# Minibinder mutations at the surface of a 2'-5' RNA ligase family protein

The target was a 2'-5' RNA ligase family protein from Thermomonosporaceae. Its binding site combined strands, surrounding loops and a short helix.

Target sequence: MELGLMLPMPADLSEPIERFRARHPHWASRPMRSRPHLSIKGGAGLSDDPACLDLLRRITARTAPFEVRLGDLAVFPGEDRVLHLRVESPGWTRLHRTLVDTIARHTNAEMHPLEIAGWIPHVTVLRLTAEALEQRERVFAEAHRTGLPANTSFTARSLSMQHLDAVADWWKPVHTFDLGGPA

Starting minibinder, 94 residues: FDYGDEFYVPTDDLIVYFEDRVEKALNVINDPGVSAADVKLEIKHLKKQYKILKKYVRRNKKFLTEEEKERFQKILDDMEEYYEKLKEAYKEKQ

Structure prediction before any mutation:
């Protein structure tokens, strides 16, 4: 079972990104498989076993809700040409580290290097074609005109454990963990 | 889970991470107090890390500077060498 943990975006911040995606399918190198979100833990060491779920509940029960600040629109270097909104959130950084360290202690799974070595939090907008990247000034102008939620914020109040549904080719929630909630 | 899509790590930080991993492997090779079981676990981890890094370098080669390519190549070479040395250390602890 392919699993991951993410922080859901509020609908009012997600909607402009979804609208931008829908208006510009020709700029995407491949379809998105999830609603806009902020990932916080990859699948290594995750399971839906009661022991793992109890571990996650204990972590989230002692984690107060925290601010997620969306920064500027940018594109990561590399083959995937990920158009994204940068995230600044000390709460994300602390929770991400806690998840990685705690899960590594409880399992024999080795954590993926990308989730250990200084992962930059972000919200993916699109993966751009090479042609779209050559037009990045136009892409950024359209993102601005569409009202992508750069330089705004929201409060993270829960984690969503999601499963990749192979038939639908889409990530679906399977468990929710409230920050500061009951264990 | 598409780590290339969902996760991004700056190249310098990734280089530092893998440099620390090969140093850890060398420390295991040189520590007579490490158990055979822990040496075997380090062999498994280093082999997995090598495959991940080799794939990453292949996919990103045209976006890496010559200096970055050289540092990654040294890491890959050290992983190959230390993998063999870990196997020797495991054999000696049997």
């Amino acid at each position: 079972m392919e699993l991951g943990l993410m922080l859901p975006m509020p609908a009012d911040l997600s909607e402009p990104i979804e609208r931008f995606r829908a208006r510009h399918p020709h700029w995407a190198s491949r379809p998105m498989r999830s609603r806009p979100h902020l990932s916080i833990k990859g699948g290594a060491g995750l399971s839906d076993d009661p022991a793992c779920l109890d571990l996650l509940r204990r972590i989230t029960a002692r984690t107060a809700p925290f601010e997620v600040r969306l920064g500027d629109l940018a594109v990561f270097p590399g083959e995937d040409r990920v158009l994204h909104l940068r995230v600044e959130s000390p709460g994300w950084t602390r929770l991400h580290r806690t998840l990685v360290d705690t899960i590594a202690r409880h399992t024999n799974a080795e954590m993926h290097p990308l989730e250990i070595a200084g992962w930059i939090p972000h919200v993916t907008v699109l993966r751009l074609t090479a042609e779209a990247l050559e037009q990045r000034e136009r892409v950024f102008a359209e993102a601005h005109r569409t009202g992508l939620p750069a330089n705004t914020s929201f409060t993270a109040r829960s984690l969503s454990m999601q499963h990749l549904d192979a038939v639908a080719d889409w990530w679906k929630p399977v468990h929710t963990f409230d920050l500061g909630g009951p264990a | 889970f598409d780590y290339g899509d969902e996760f991004y790590v700056p190249t310098d930080d990734l280089i530092v991470y893998f440099e620390d991993r090969v140093e850890k492997a060398l420390n295991v090779i040189n520590d007579p107090g490490v158990s055979a079981a822990d040496v075997k676990l380090e062999i498994k981890h280093l082999k997995k890390q090598y495959k991940i890094l080799k794939k990453y370098v292949r996919r990103n080669k045209k976006f890496l500077t010559e200096e970055e390519k050289e540092r990654f190549q040294k890491i890959l070479d050290d992983m190959e060498e230390y993998y063999e040395k870990l196997k020797e250390a495991y054999k000696e602890k049997q």

The binder's N-terminal loop lay across target residues including His37, Ser39 and Ile120. Binder helices 1 and 2 met the target around Glu110 and Pro113, and helix 2 continued to the target loop carrying Glu79 and Asp80.

All structures and changes in binding came from computation, not experiment. Each design was made from, and compared with, the incumbent, meaning the best design so far.

## The N-terminal loop and the face of helix 2

The first design, p.Gly4Ile + p.Pro10Phe, was predicted to leave binding about the same and was not kept. In the binder loop, Gly4 had grazed target Asp80 and Val82, whereas Ile4 brushed a patch including target Ser39 and Trp119. Phe10 rested on target Ile120 as proline had. The binder shifted, bringing its Glu6 near the like charge of target Asp80, and the added hydrophobic bulk apparently offered no net benefit.

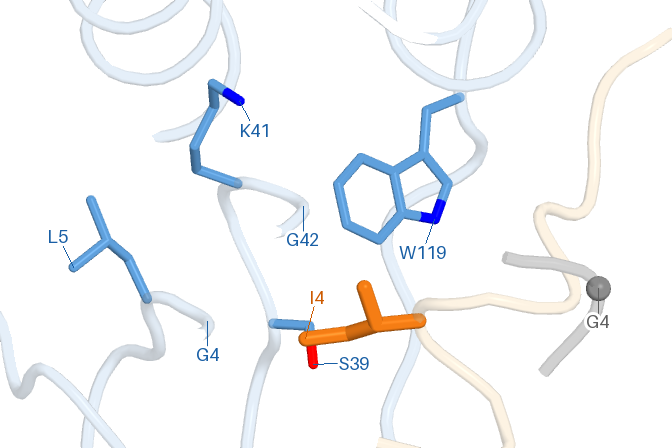
The p.Gly4Ile site near target Ser39, Lys41 and Trp119, with the old binder laid onto the new pose (old side chain gray, new orange, target residues blue). Only one of the repeated predictions is pictured each time, with dashes for its possible hydrogen bonds; only those that persist from model to model count as bonds in the text.

With p.Phe63Glu, predicted affinity fell. Phe63 in helix 2 had covered target Gly78 and Glu79, but glutamate retained only Gly78. Replacing an aromatic ring with a negative charge probably suited this acidic loop poorly.

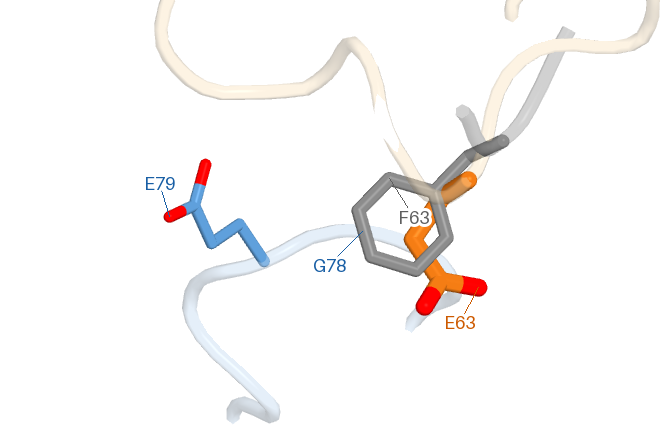
The p.Phe63Glu site beside target Gly78 and Glu79.

The pair p.Tyr3Phe + p.Gln49Trp was predicted to impair binding. Binder Tyr3 had hydrogen-bonded to the backbone of target Gly43, and binder Gln49 to target Glu110. Phenylalanine lacks the hydroxyl and tryptophan is much bulkier than glutamine, but the complex could not be modelled reliably, so the cause remained open.

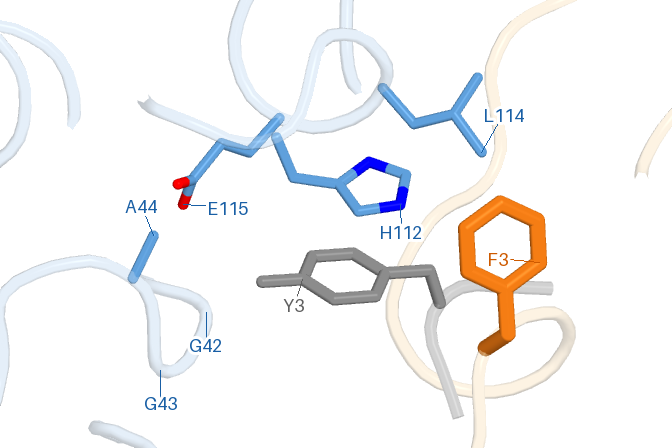
The p.Tyr3Phe site with target Gly42, Gly43, His112 and Leu114.

In helix 2, p.Lys48Gln was predicted to improve binding and became the incumbent. Both side chains only skimmed target Glu110, so local contacts did not explain the gain. It may have come from adjustments elsewhere: binder Phe1 settled against target Glu2, binder Leu41 met target Asn108, and the backbone of binder Asp5 hydrogen-bonded to target Thr124.

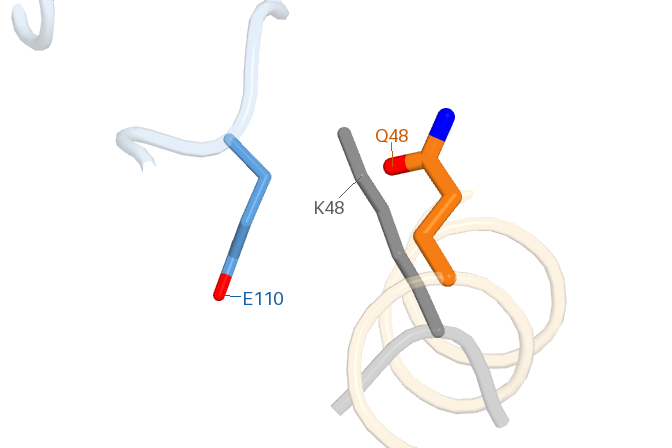
The p.Lys48Gln site near target Glu110.

The mutation p.Asn60Gln was predicted to be tolerated, without a gain, and was not retained. Asn60 in helix 2 had scarcely reached target Gly78 and Glu79. The longer glutamine hydrogen-bonded to the Glu79 backbone, while binder Phe1 lost its packing against target Glu2.

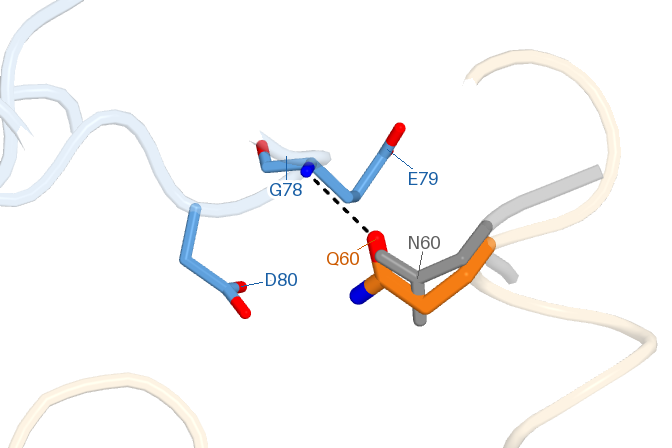
The p.Asn60Gln site with target Gly78, Glu79 and Asp80.

## Around target Asn108, Glu110 and Ile120

Predicted affinity fell with p.Asp5Ala + p.His45Asn. Alanine in the binder loop gave up salt bridges to target Arg30 and Arg127, along with the hydrogen bond to target Thr124. In helix 2, Asn45 still bonded to target Glu110 but lacked histidine's hydrogen bond to the backbone of target Asn108. Either mutation could have been responsible.

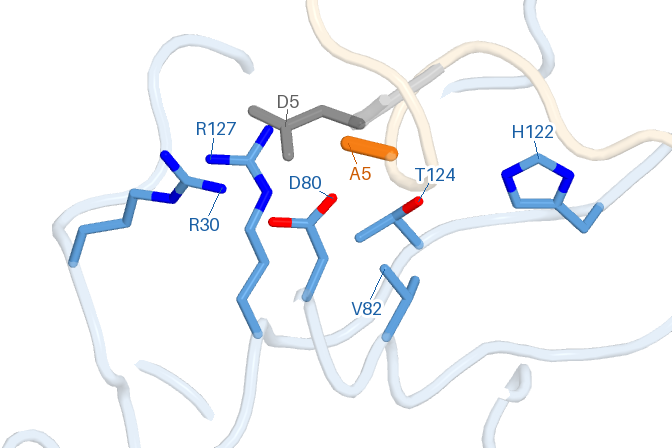
The p.Asp5Ala site with target Arg30, Thr124 and Arg127.

Together, p.Phe1Arg + p.His45Tyr were predicted to destabilize the complex severely. Binder Phe1 had nestled against target Glu2, Gly42 and Trp171. The design put a charge there and a larger ring at the position facing target Asn108 and Glu110. No dependable pose emerged to show which mattered.

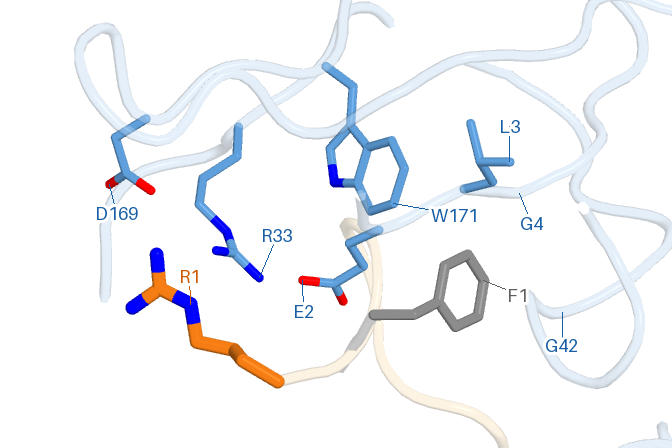
The p.Phe1Arg site near target Glu2, Gly42 and Trp171, with the variant laid onto the earlier pose.

On its own, p.His45Gln was predicted to diminish binding sharply. Glutamine still lay against target Glu110 but lost the hydrogen bonds to that residue and to the target Asn108 backbone. Binder Leu41 also came away from Asn108. Being polar was apparently insufficient without the geometry to form those bonds.

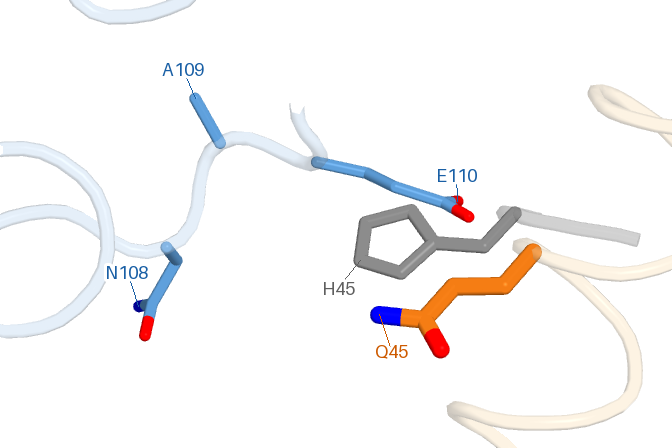
The p.His45Gln site beside target Asn108, Ala109 and Glu110.

The design p.Tyr8Val + p.Arg59Trp was predicted to be highly damaging. Binder Tyr8 had rested against target Phe76, Pro77 and Ile120, with a backbone-to-backbone hydrogen bond to Ile120. Valine held no lasting contact, and the pose moved. In helix 2, Trp59 lay against target Asp80, whereas arginine had grazed target Glu79. Losing the tyrosine was a plausible cause, though not an isolated one.

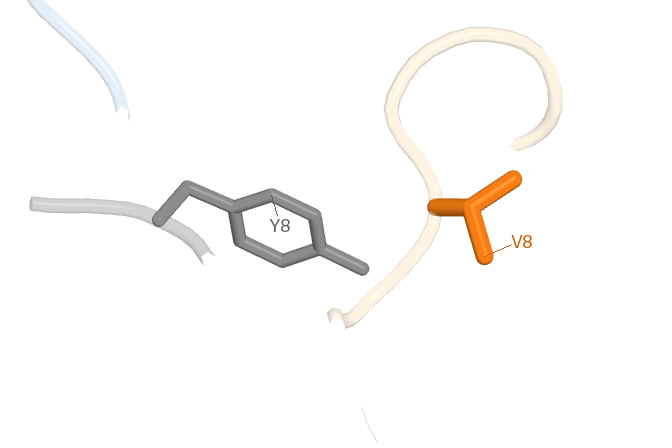
The p.Tyr8Val site, with the old binder laid onto the new pose.

Predicted affinity held roughly steady with p.Val9His, so the incumbent stayed. In the binder loop, valine had touched target Leu114, Ala117, Gly118 and Trp119; histidine met target Pro77 instead. Rearrangements may have compensated, as binder Phe1 gained packing against target Ser39 and Lys41, and binder Asp2 switched its salt bridge from target Arg30 to Arg127.

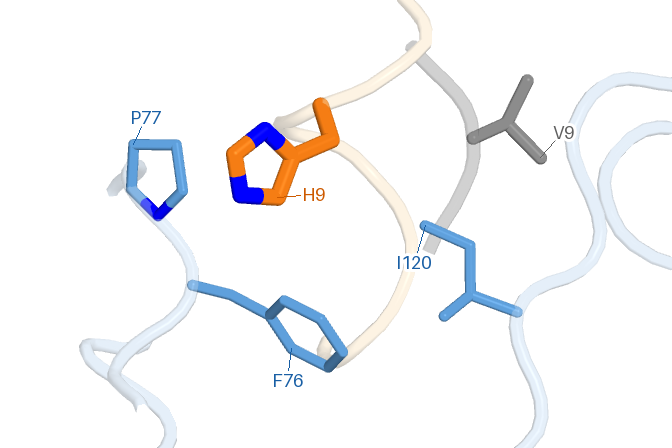
The p.Val9His site near target Phe76, Pro77 and Ile120, with the old binder laid onto the new pose.

The helix 2 mutation p.Leu41Gln was predicted to impair binding. Leucine had leaned on target Asn108, while glutamine found no stable partner. Binder His45 also lost its hydrogen bond to the Asn108 backbone, suggesting that leucine helped seat this part of the helix.

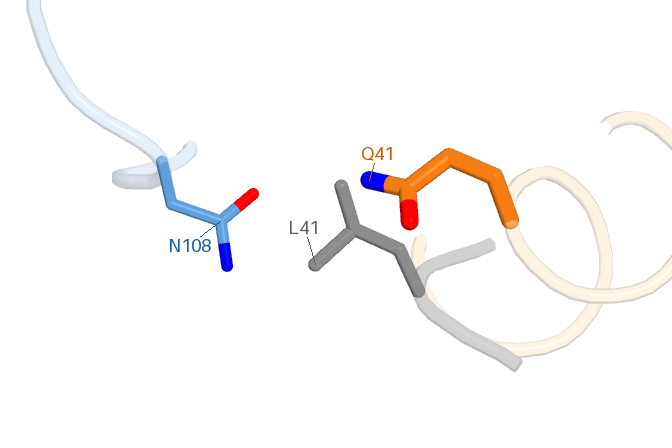
The p.Leu41Gln site beside target Asn108.

With p.Tyr8Met + p.Ile52Lys, predicted affinity fell steeply. The design removed the ring facing target Phe76 and Pro77, and introduced a charge where Ile52 of helix 2 had covered target His112 and Pro113. Both could have disrupted hydrophobic packing, but the binder could not be placed with confidence.

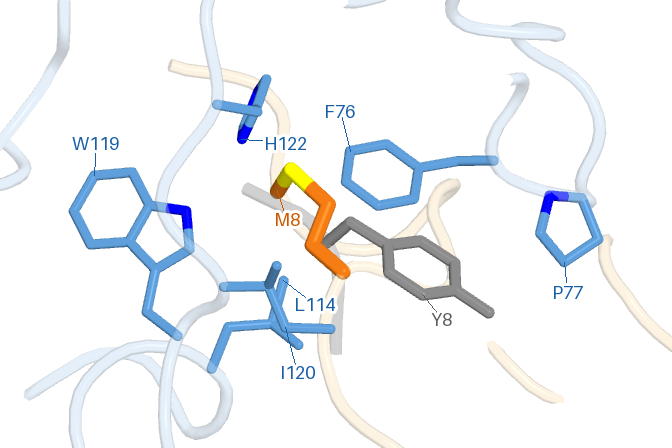
The p.Tyr8Met site with target Phe76, Pro77 and Ile120.

## The acidic loop, the Ala117 patch and the His37 strand

The combination p.Asp5Ala + p.Asn60Gln was predicted to boost binding, and both joined p.Lys48Gln in the incumbent. Ala5 gave up the salt bridges to target Arg30 and Arg127, while Gln60 hydrogen-bonded to the target Glu79 backbone. Binder Tyr3 gained packing against target Gly42 and Trp119, although binder Glu6 lost its bonds to target His37 and Ser39. Since p.Asn60Gln alone had been neutral, alanine seemed to help, at least in its company, perhaps by letting the loop resettle.

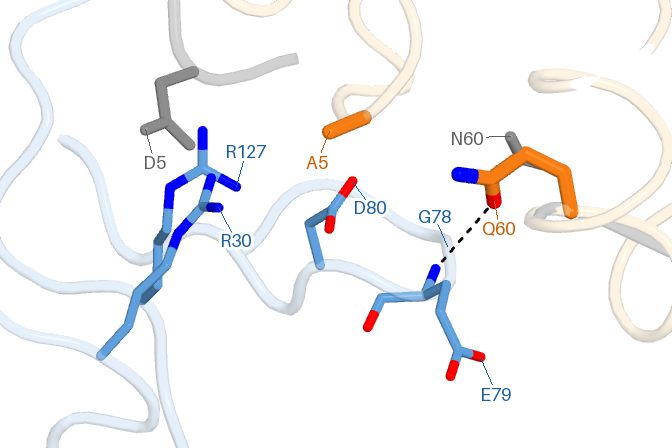
The p.Asp5Ala + p.Asn60Gln sites near target Arg30, Glu79 and Arg127, with the old binder laid onto the new pose.

Next, p.Val9Ala + p.His45Gln was predicted to be advantageous and became the incumbent. The smaller Ala9 kept contact with target Ala117 but released Leu114. Gln45 lay against target Glu110 and this time preserved the hydrogen bond to the target Asn108 backbone. Binder Tyr3 gained hydrogen bonds to target Glu115 and the Ala44 backbone, and binder Glu6 bonded to target His37 again. Neither mutation could be credited alone, but the contrast with the earlier p.His45Gln design suggested that glutamine's fit depended on the surrounding sequence.

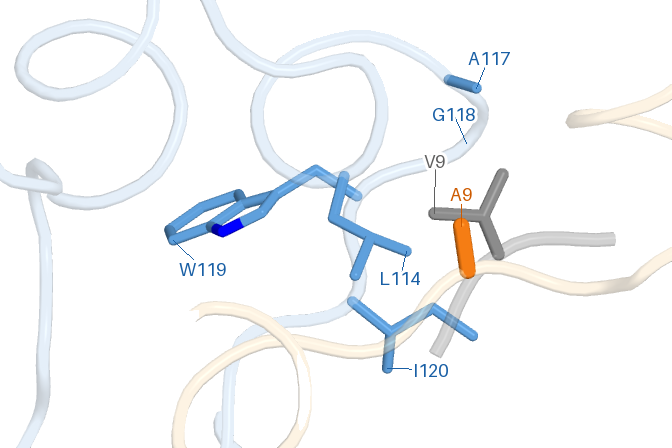
The p.Val9Ala site with target Leu114, Ala117 and Gly118.

The pair p.Glu6Asp + p.Val28Ile was predicted to destabilize the complex greatly. Asp6 retained the hydrogen bonds to target His37 and Ser39, and position 28 in helix 1 had no persistent target contact before or after. Binder Tyr3 lost its bond to target Ala44, and binder Gln60 its packing against target Glu79. The shorter acid may have pulled the loop out of position to reach its partners.

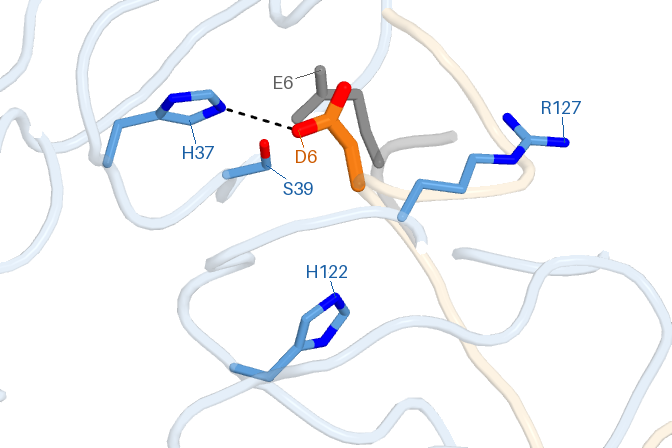
The p.Glu6Asp site with target His37, Ser39, His122 and Arg127.

For p.Glu6Asp + p.Lys61Arg, predicted affinity fell. Asp6 again bonded to target His37 and Ser39, and neither side chain at position 61 in helix 2 steadily engaged the target. Binder Tyr3 lost its hydrogen bonds to target Gly43, Ala44 and Glu115. The recurring disturbance pointed to aspartate, although it was never tried alone.

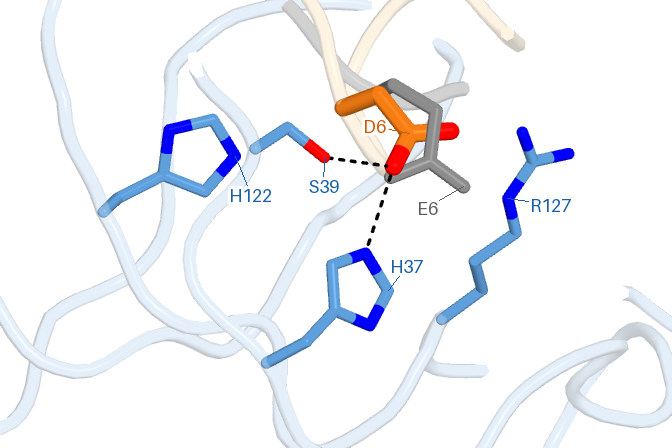
The p.Glu6Asp site beside target His37 and Ser39.

## The whole interface

The best design carried p.Asp5Ala + p.Val9Ala + p.His45Gln + p.Lys48Gln + p.Asn60Gln and was predicted to improve binding greatly over the start.

Final sequence: FDYGAEFYAPTDDLIVYFEDRVEKALNVINDPGVSAADVKLEIKQLKQQYKILKKYVRRQKKFLTEEEKERFQKILDDMEEYYEKLKEAYKEKQ

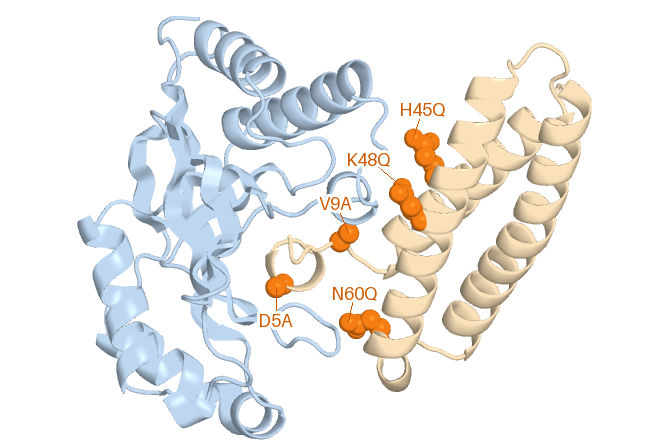
The final complex, with the target pale blue, the binder pale orange and side chains that differ from the start as orange spheres.

In the binder loop, the predictions favored aromatic residues: Phe1 against target Trp171, Tyr3 hydrogen-bonding around target Gly43, Phe7 against target Leu114 and Trp119, and Tyr8 against target Phe76, Pro77 and Ile120. They also favored the reach of Glu6 toward target His37 and Ser39, and alanine at positions 5 and 9 in the combinations tried.

Along the binder helices, the favored arrangement placed hydrophobic Leu14, Tyr17, Phe18 and Ile52 around target Pro113, and Arg21 opposite target Glu110. It kept Leu41, put glutamine at position 48, and had a side chain at position 45 that hydrogen-bonded to the target Asn108 backbone. Binder Arg59, Gln60 and Phe63 met the target's acidic loop with positive charge, hydrogen bonding and an aromatic surface.

The predictions argued against an acid at binder position 63, glutamine at 41, and changes at 45 that lost the backbone bond. Less certainly, because the evidence came from paired mutations, they disfavored shortening Glu6, removing the Tyr3 hydroxyl or the rings at 1 and 8, and placing bulk at 49 or a positive charge at 52.